Researcher: The target is a carrier domain-containing protein from the Telluria group.

Target sequence: MGVNMSDIEQRIQKALQAAIQIDGGPITDDEDFFDGRLELDSIDVLEIVIAIKKEFKIDLKLKTDDKAGVFRNLRQLREMVESRMAEAA

Starting binder: SSRAFRRAVALLRERLRRAGPNSRESREAFLEVVEELSEEELEELARMLRELRRLVRAARRGAMSEERVSRLPALIERLRRFLRRVEARQ

Predicted complex (target, then binder):
Amino acid sequence: MGVNMSDIEQRIQKALQAAIQIDGGPITDDEDFFDGRLELDSIDVLEIVIAIKKEFKIDLKLKTDDKAGVFRNLRQLREMVESRMAEAA
Amino acid sequence: SSRAFRRAVALLRERLRRAGPNSRESREAFLEVVEELSEEELEELARMLRELRRLVRAARRGAMSEERVSRLPALIERLRRFLRRVEARQ
Repeated sequence: MGVNMSDIEQRIQKALQAAIQIDGGPITDDEDFFDGRLELDSIDVLEIVIAIKKEFKIDLKLKTDDKAGVFRNLRQLREMVESRMAEAA
Repeated sequence: SSRAFRRAVALLRERLRRAGPNSRESREAFLEVVEELSEEELEELARMLRELRRLVRAARRGAMSEERVSRLPALIERLRRFLRRVEARQ
């Protein structure tokens, strides 16, 4: 079964909105998780990891993914999810 | 490795004494520990860290009741016991 790319984006946004405190509306693709409006911390990164693993049932390589910028913004997070979902298919 | 994991745990214990994380080094050590946890352990850790963050922020604003202040040592001890259990399993 294939996965709709618009579906992945909506699911990520919903999962993040449920998992972490977000003020000021939906997260945009290039909005920096740490150095902008969101000002996320390490605990928020943990919440993101939990939410993504639960929603998509994918494995994360946390240190490698962090170094690759996966937790920098929504675009990077979504591209990682899409890639891991495609590998599982 | 077991050695890298023990070092990451030691760094997290030090940060608990200071009641807050460092920026970059804190995240790297944190992810080292987190990567080795089961999903159940991740959720347990998240619950404790959310509560710790809430209490520390309230304390720094001067907005903590005496009742809330008394909960902070117990929460830190729960976190320390959690980390010891995870470390011993490795």

Modeller: Every structure and outcome here is predicted, and none comes from measurement.

Researcher: Binder Arg54, in helix 3, has no steady target contact. What does p.Arg54Asn do?

Modeller: It is predicted to be tolerated, with no gain, so the parent sequence stays. Asn54 also lacks a steady partner, although binder Arg50 stops resting against target Glu47.

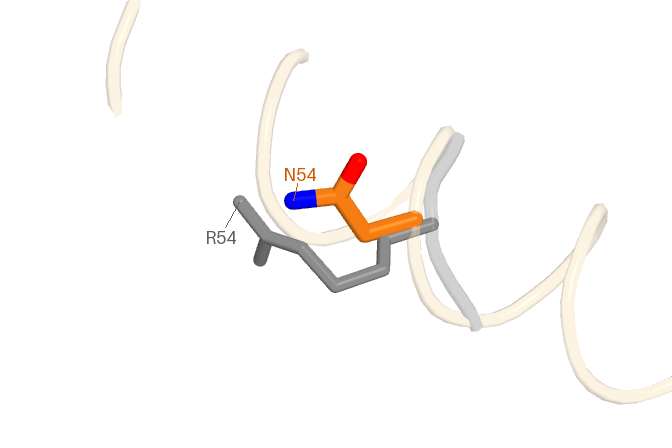
Binder p.Arg54Asn, with the old side chain gray and the new orange; target residues, blue in close-ups, are too distant to appear. Dashes in these pictures mark polar contacts in a single prediction; a bond that most other predictions lack is treated as absent in the text.

Researcher: Binder Arg53 forms salt bridges with target Asp41 and Asp44 and touches Ile43. What about p.Arg53Gln?

Modeller: The mutant ranks lower. Gln53 makes only a hydrogen bond to target Asp41, suggesting that this acidic patch needs a positive charge.

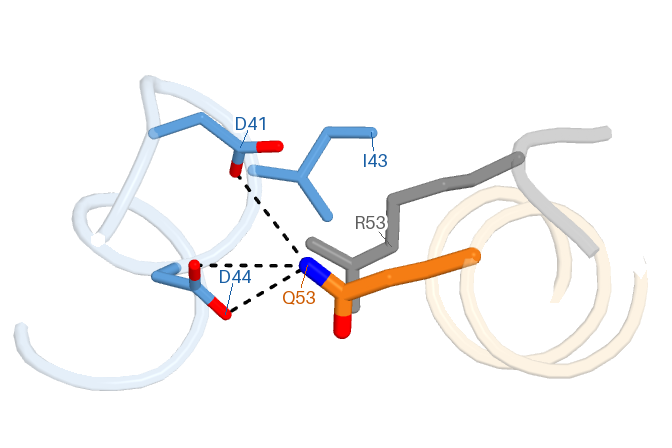
Mutation p.Arg53Gln with target Asp41, Ile43 and Asp44.

Researcher: In helix 2, binder Glu32 lies against target Lys63 in a salt bridge. And p.Glu32Asp?

Modeller: It is predicted to be damaging. Asp32 keeps both the packing and the bridge, so the contacts don't explain the drop.

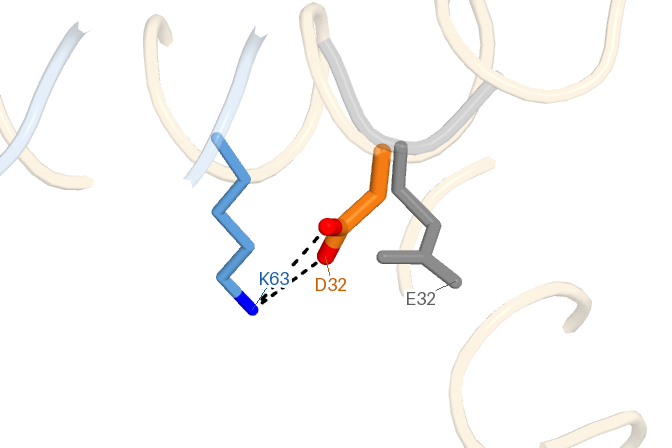
Mutation p.Glu32Asp with target Lys63.

Researcher: How does p.Leu49Asp fare, where the helix 3 leucine meets target Ile43?

Modeller: It ranks far lower, and the binder can't be placed reliably. Burying a charge against a hydrophobic side chain is probably costly.

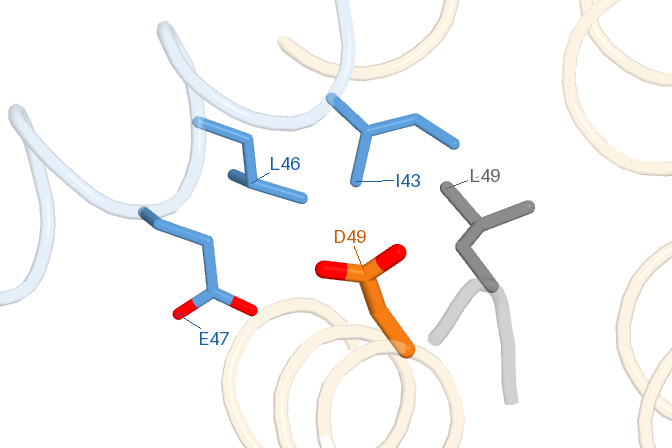
Mutation p.Leu49Asp with target Ile43, Leu46 and Glu47.

Researcher: Earlier in that helix, binder Leu42 touches target Ile50 and Lys53. What happens with p.Leu42Phe?

Modeller: A much weaker binder is expected, with no dependable model of the complex. The rigid ring may be too bulky for this spot.

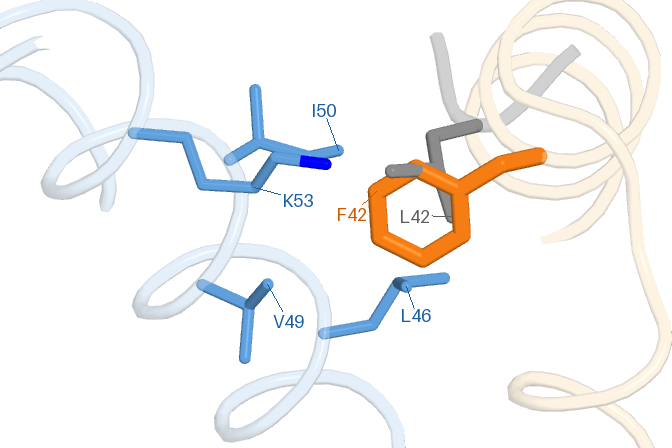
Mutation p.Leu42Phe with target Leu46, Val49, Ile50 and Lys53.

Researcher: And p.Leu31Asn, replacing a helix 2 leucine that sits against target Leu62 and Asp66?

Modeller: That is predicted to be severely damaging, and leaves the binding arrangement uncertain. A small polar amide probably can't replace leucine's hydrophobic fit with target Leu62.

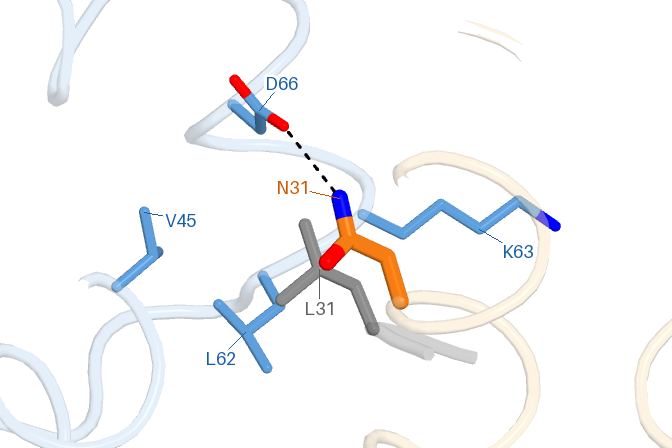
Mutation p.Leu31Asn with target Val45, Leu62, Lys63 and Asp66.

Researcher: Binder Leu12, in helix 1, makes no lasting contact with the target. What about p.Leu12Lys?

Modeller: It ranks higher and becomes the parent sequence. Binder Glu35 gains contact with target Lys61, but Lys12 sits near target Lys63, and binder Glu28 near target Asp66. Those like charges should repel, so the contacts offer no clear explanation.

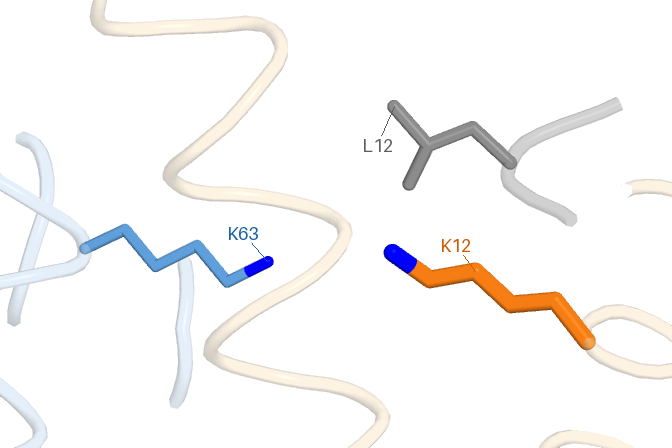
Mutation p.Leu12Lys with target Lys63, the old binder overlaid on the new pose.

Researcher: Binder Arg50, in helix 3, lies along target Glu47 and pairs with its charge. What does p.Arg50Phe do?

Modeller: The mutant is expected to be a weaker binder. Phe50 touches target Ile43 and Glu47, and binder Leu42 reaches target Leu46, while binder Glu32 loses its packing against target Lys63. The added hydrophobic contact apparently doesn't repay the lost salt bridge.

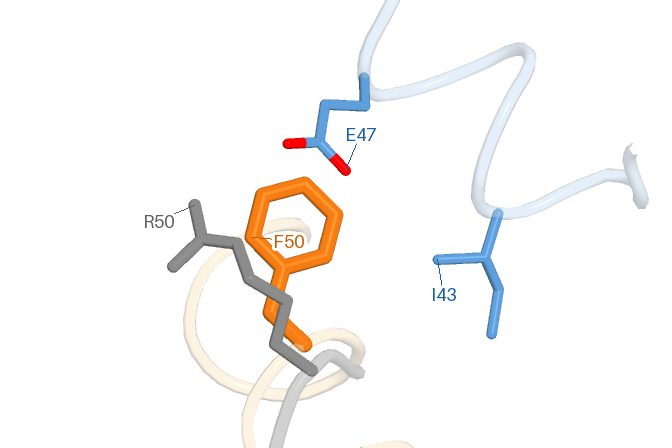
Mutation p.Arg50Phe with target Ile43 and Glu47.

Researcher: What of p.Arg24Glu, a charge reversal at a helix 2 position with no steady target partner?

Modeller: The ranking hardly moves, and the mutation isn't kept. Glu24 finds no partner either, which probably explains the indifference, though binder Glu35 loses touch with target Lys61.

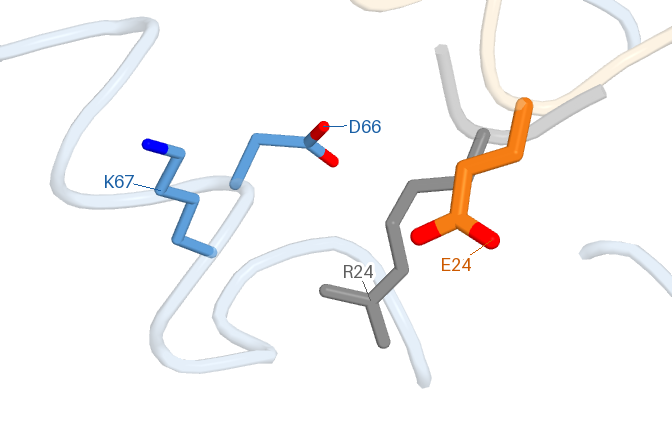
Mutation p.Arg24Glu with target Asp66 and Lys67.

Researcher: Binder Glu35, in helix 2, touches target Lys61 and Leu62 and hydrogen-bonds to the target backbone at Leu62 and Lys63. And p.Glu35Leu?

Modeller: It is predicted to be tolerated, leaving the parent sequence unchanged. The binder shifts, with Leu35 against target Val49 and Leu62. Binder Val34 and Leu42 also reach target Val49, and binder Glu32 meets target Leu62. This packing may offset losing the backbone hydrogen bonds and the bridge from binder Arg27 to target Asp66.

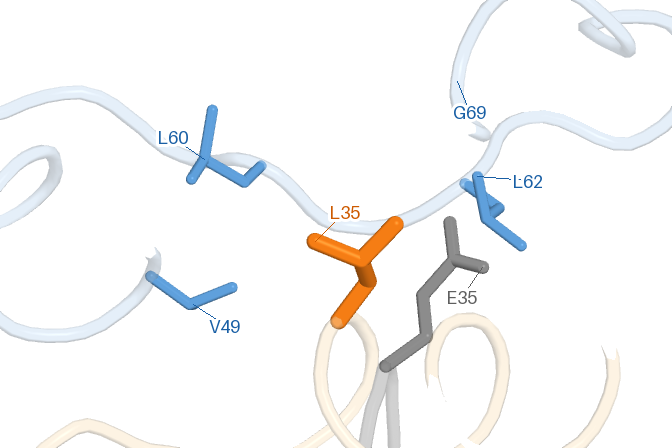
Mutation p.Glu35Leu with target Val49, Leu60, Leu62 and Gly69, the old binder overlaid on the new pose.

Researcher: Back at binder Leu49, against target Ile43, how does p.Leu49Val fare?

Modeller: It ranks lower. Val49 still touches that isoleucine, but binder Glu39 and Ala46 lose contact with target Lys53 and Leu46 respectively, and binder Glu43 loses its bridge to target Lys54. Taken with the aspartate mutant, this suggests that both hydrophobicity and leucine's reach help seat helix 3.

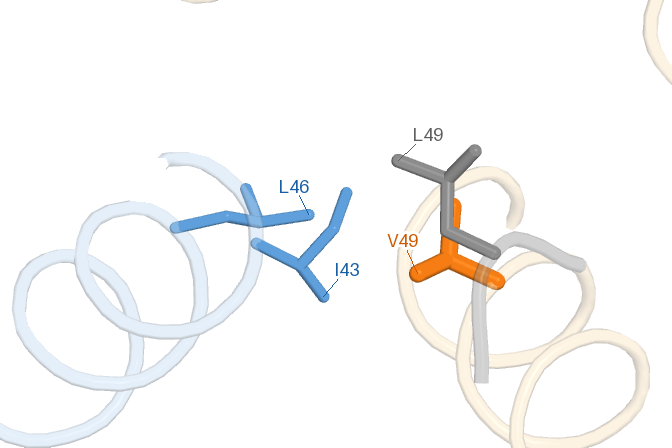
Mutation p.Leu49Val with target Ile43 and Leu46.

Researcher: What about p.Leu42Lys, at the leucine touching target Ile50 and Lys53?

Modeller: This one is predicted to be advantageous and joins p.Leu12Lys in the parent sequence. Lys42 lies against target Leu46 and Ile50. Meanwhile binder Glu39 nears the like-charged target Asp59, and binder Glu35 leaves target Lys61. Lysine's flexible stem may fit where phenylalanine's ring can't, while its charge stays exposed to water.

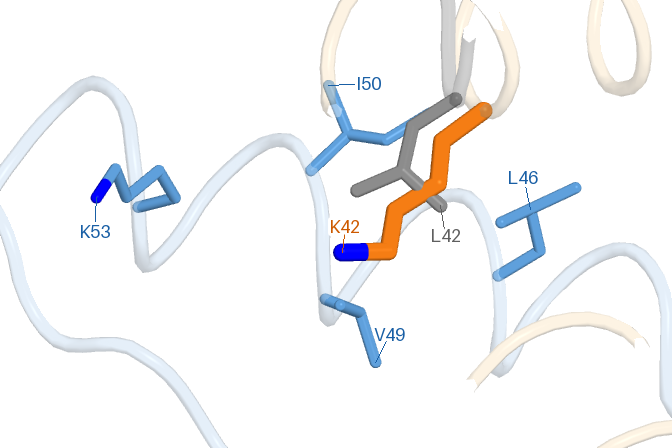
Mutation p.Leu42Lys with target Leu46, Val49, Ile50 and Lys53.

Researcher: Binder Glu28, in helix 2, sits near target Asp66. What does p.Glu28Gln do?

Modeller: A stronger binder is expected, and the mutation is carried forward. Gln28 hydrogen-bonds to target Asp66 and rests against target Lys63 and Lys67, while binder Glu39 is no longer near target Asp59. The likely benefit is trading repulsion for a hydrogen bond at nearly the same size.

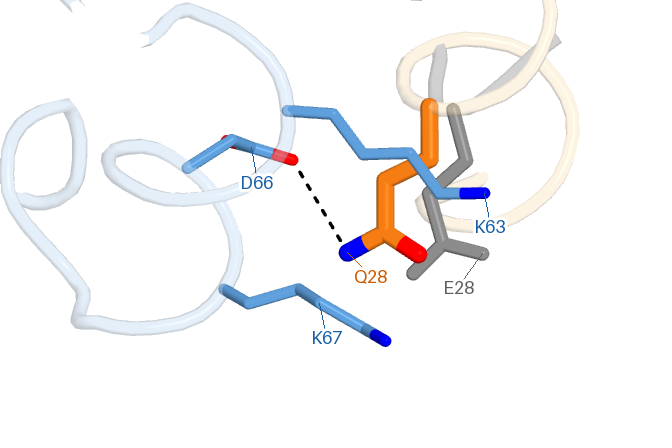
Mutation p.Glu28Gln with target Lys63, Asp66 and Lys67.

Researcher: And p.Pro21Lys, at a loop proline without steady target contact?

Modeller: It ranks level with the parent sequence and isn't adopted. Lys21 stays off the interface. Binder Gln28 and Glu35 add packing against target Asp66 and Lys61 respectively, with no evident benefit.

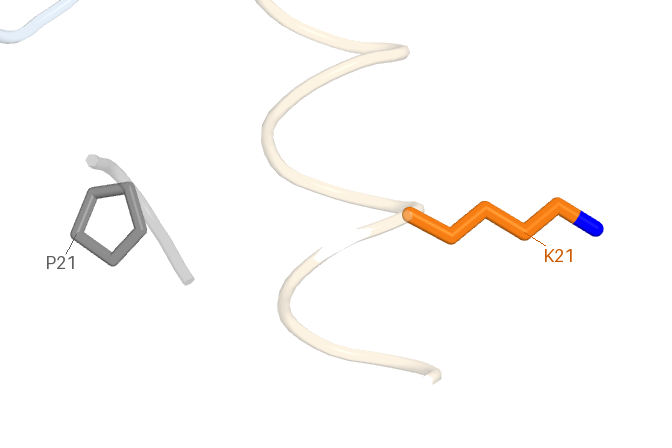
Mutation p.Pro21Lys, the old binder overlaid on the new pose, with no target residue near enough to draw.

Researcher: Binder Val69, in helix 4, also lacks a steady target partner. What happens with p.Val69Ala?

Modeller: It is predicted to be neutral, so the parent sequence stands. Ala69 doesn't engage the target either, which is probably why.

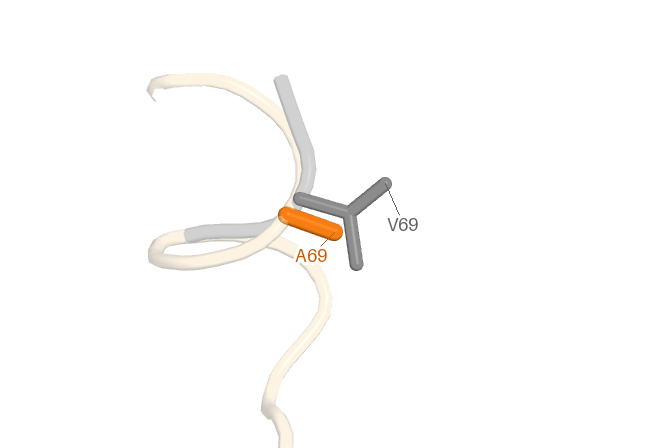
Mutation p.Val69Ala, with no target residue in range.

Researcher: In the current parent sequence, binder Glu35 touches only target Leu62. What about p.Glu35Asp?

Modeller: It ranks about the same, and glutamate stays. Asp35 keeps that contact and hydrogen-bonds to the target backbone at Leu62 and Lys63. With leucine also tolerated, this position seems to accept either polar or hydrophobic interactions.

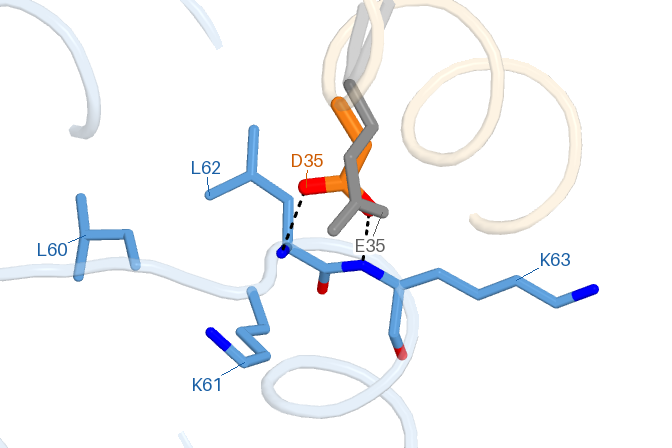
Mutation p.Glu35Asp with target Leu60, Lys61, Leu62 and Lys63.

Researcher: Binder Ala46, in helix 3, meets target Leu46. How does p.Ala46Lys fare?

Modeller: It is predicted to be damaging. Lys46 touches target Leu46, Glu47 and Ile50, and binder Glu39 again approaches target Asp59. Despite the extra contacts, a long charged side chain may crowd a place where alanine lets the helices sit close.

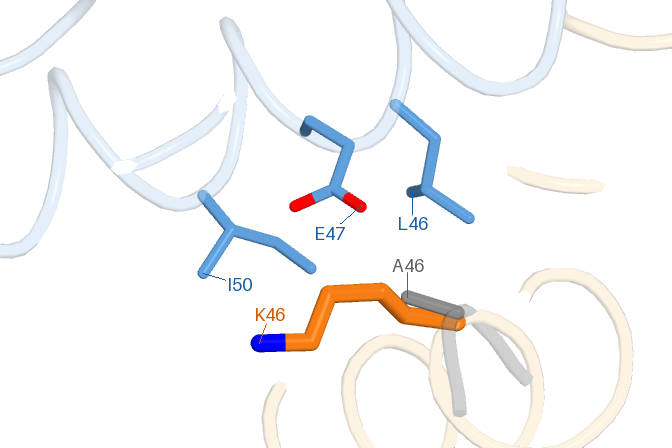
Mutation p.Ala46Lys with target Leu46, Glu47 and Ile50.

Researcher: Which design comes out best overall?

Modeller: The one carrying p.Leu12Lys + p.Glu28Gln + p.Leu42Lys. It ranks far higher than the start, and its interface is predicted with confidence.

Final binder: SSRAFRRAVALKRERLRRAGPNSRESRQAFLEVVEELSEEEKEELARMLRELRRLVRAARRGAMSEERVSRLPALIERLRRFLRRVEARQ

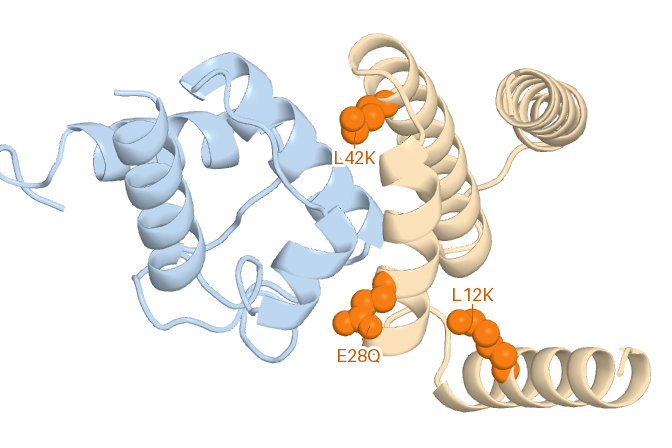
The final complex, with the target pale blue, the binder pale orange and side chains that differ from the start as orange spheres.

Researcher: What does this target want from a binder?

Modeller: The predictions favor a hydrophobic center formed by binder helices 2 and 3. It has Leu31 against target Val45 and Leu62, and binder Leu49 against target Ile43. Binder position 46 does better small, and position 42 does best with flexible lysine among the residues tried. Binder Phe30, Val34 and Leu45 also cover target Leu46, though no mutant tests them.

Around that center, they favor matched charges. Binder Arg53 pairs with target Asp41 and Asp44, binder Arg50 with target Glu47, and binder Glu32 with target Lys63. Binder Arg27, Glu43 and Arg57 add bridges, untested by mutation, to target Asp66, Lys54 and Asp41 respectively. Neutral glutamine is preferred at binder position 28, and so is lysine at 12, for unclear reasons. Positions 21, 24, 35, 54 and 69 accept the changes tried.

In the binder, the predictions argue against small polar or charged replacements for Leu31 and Leu49, shorter side chains at 32 or 49, an aromatic ring at 42, a long side chain at 46, an acid at 28, and losing the positive charge at 50 or 53.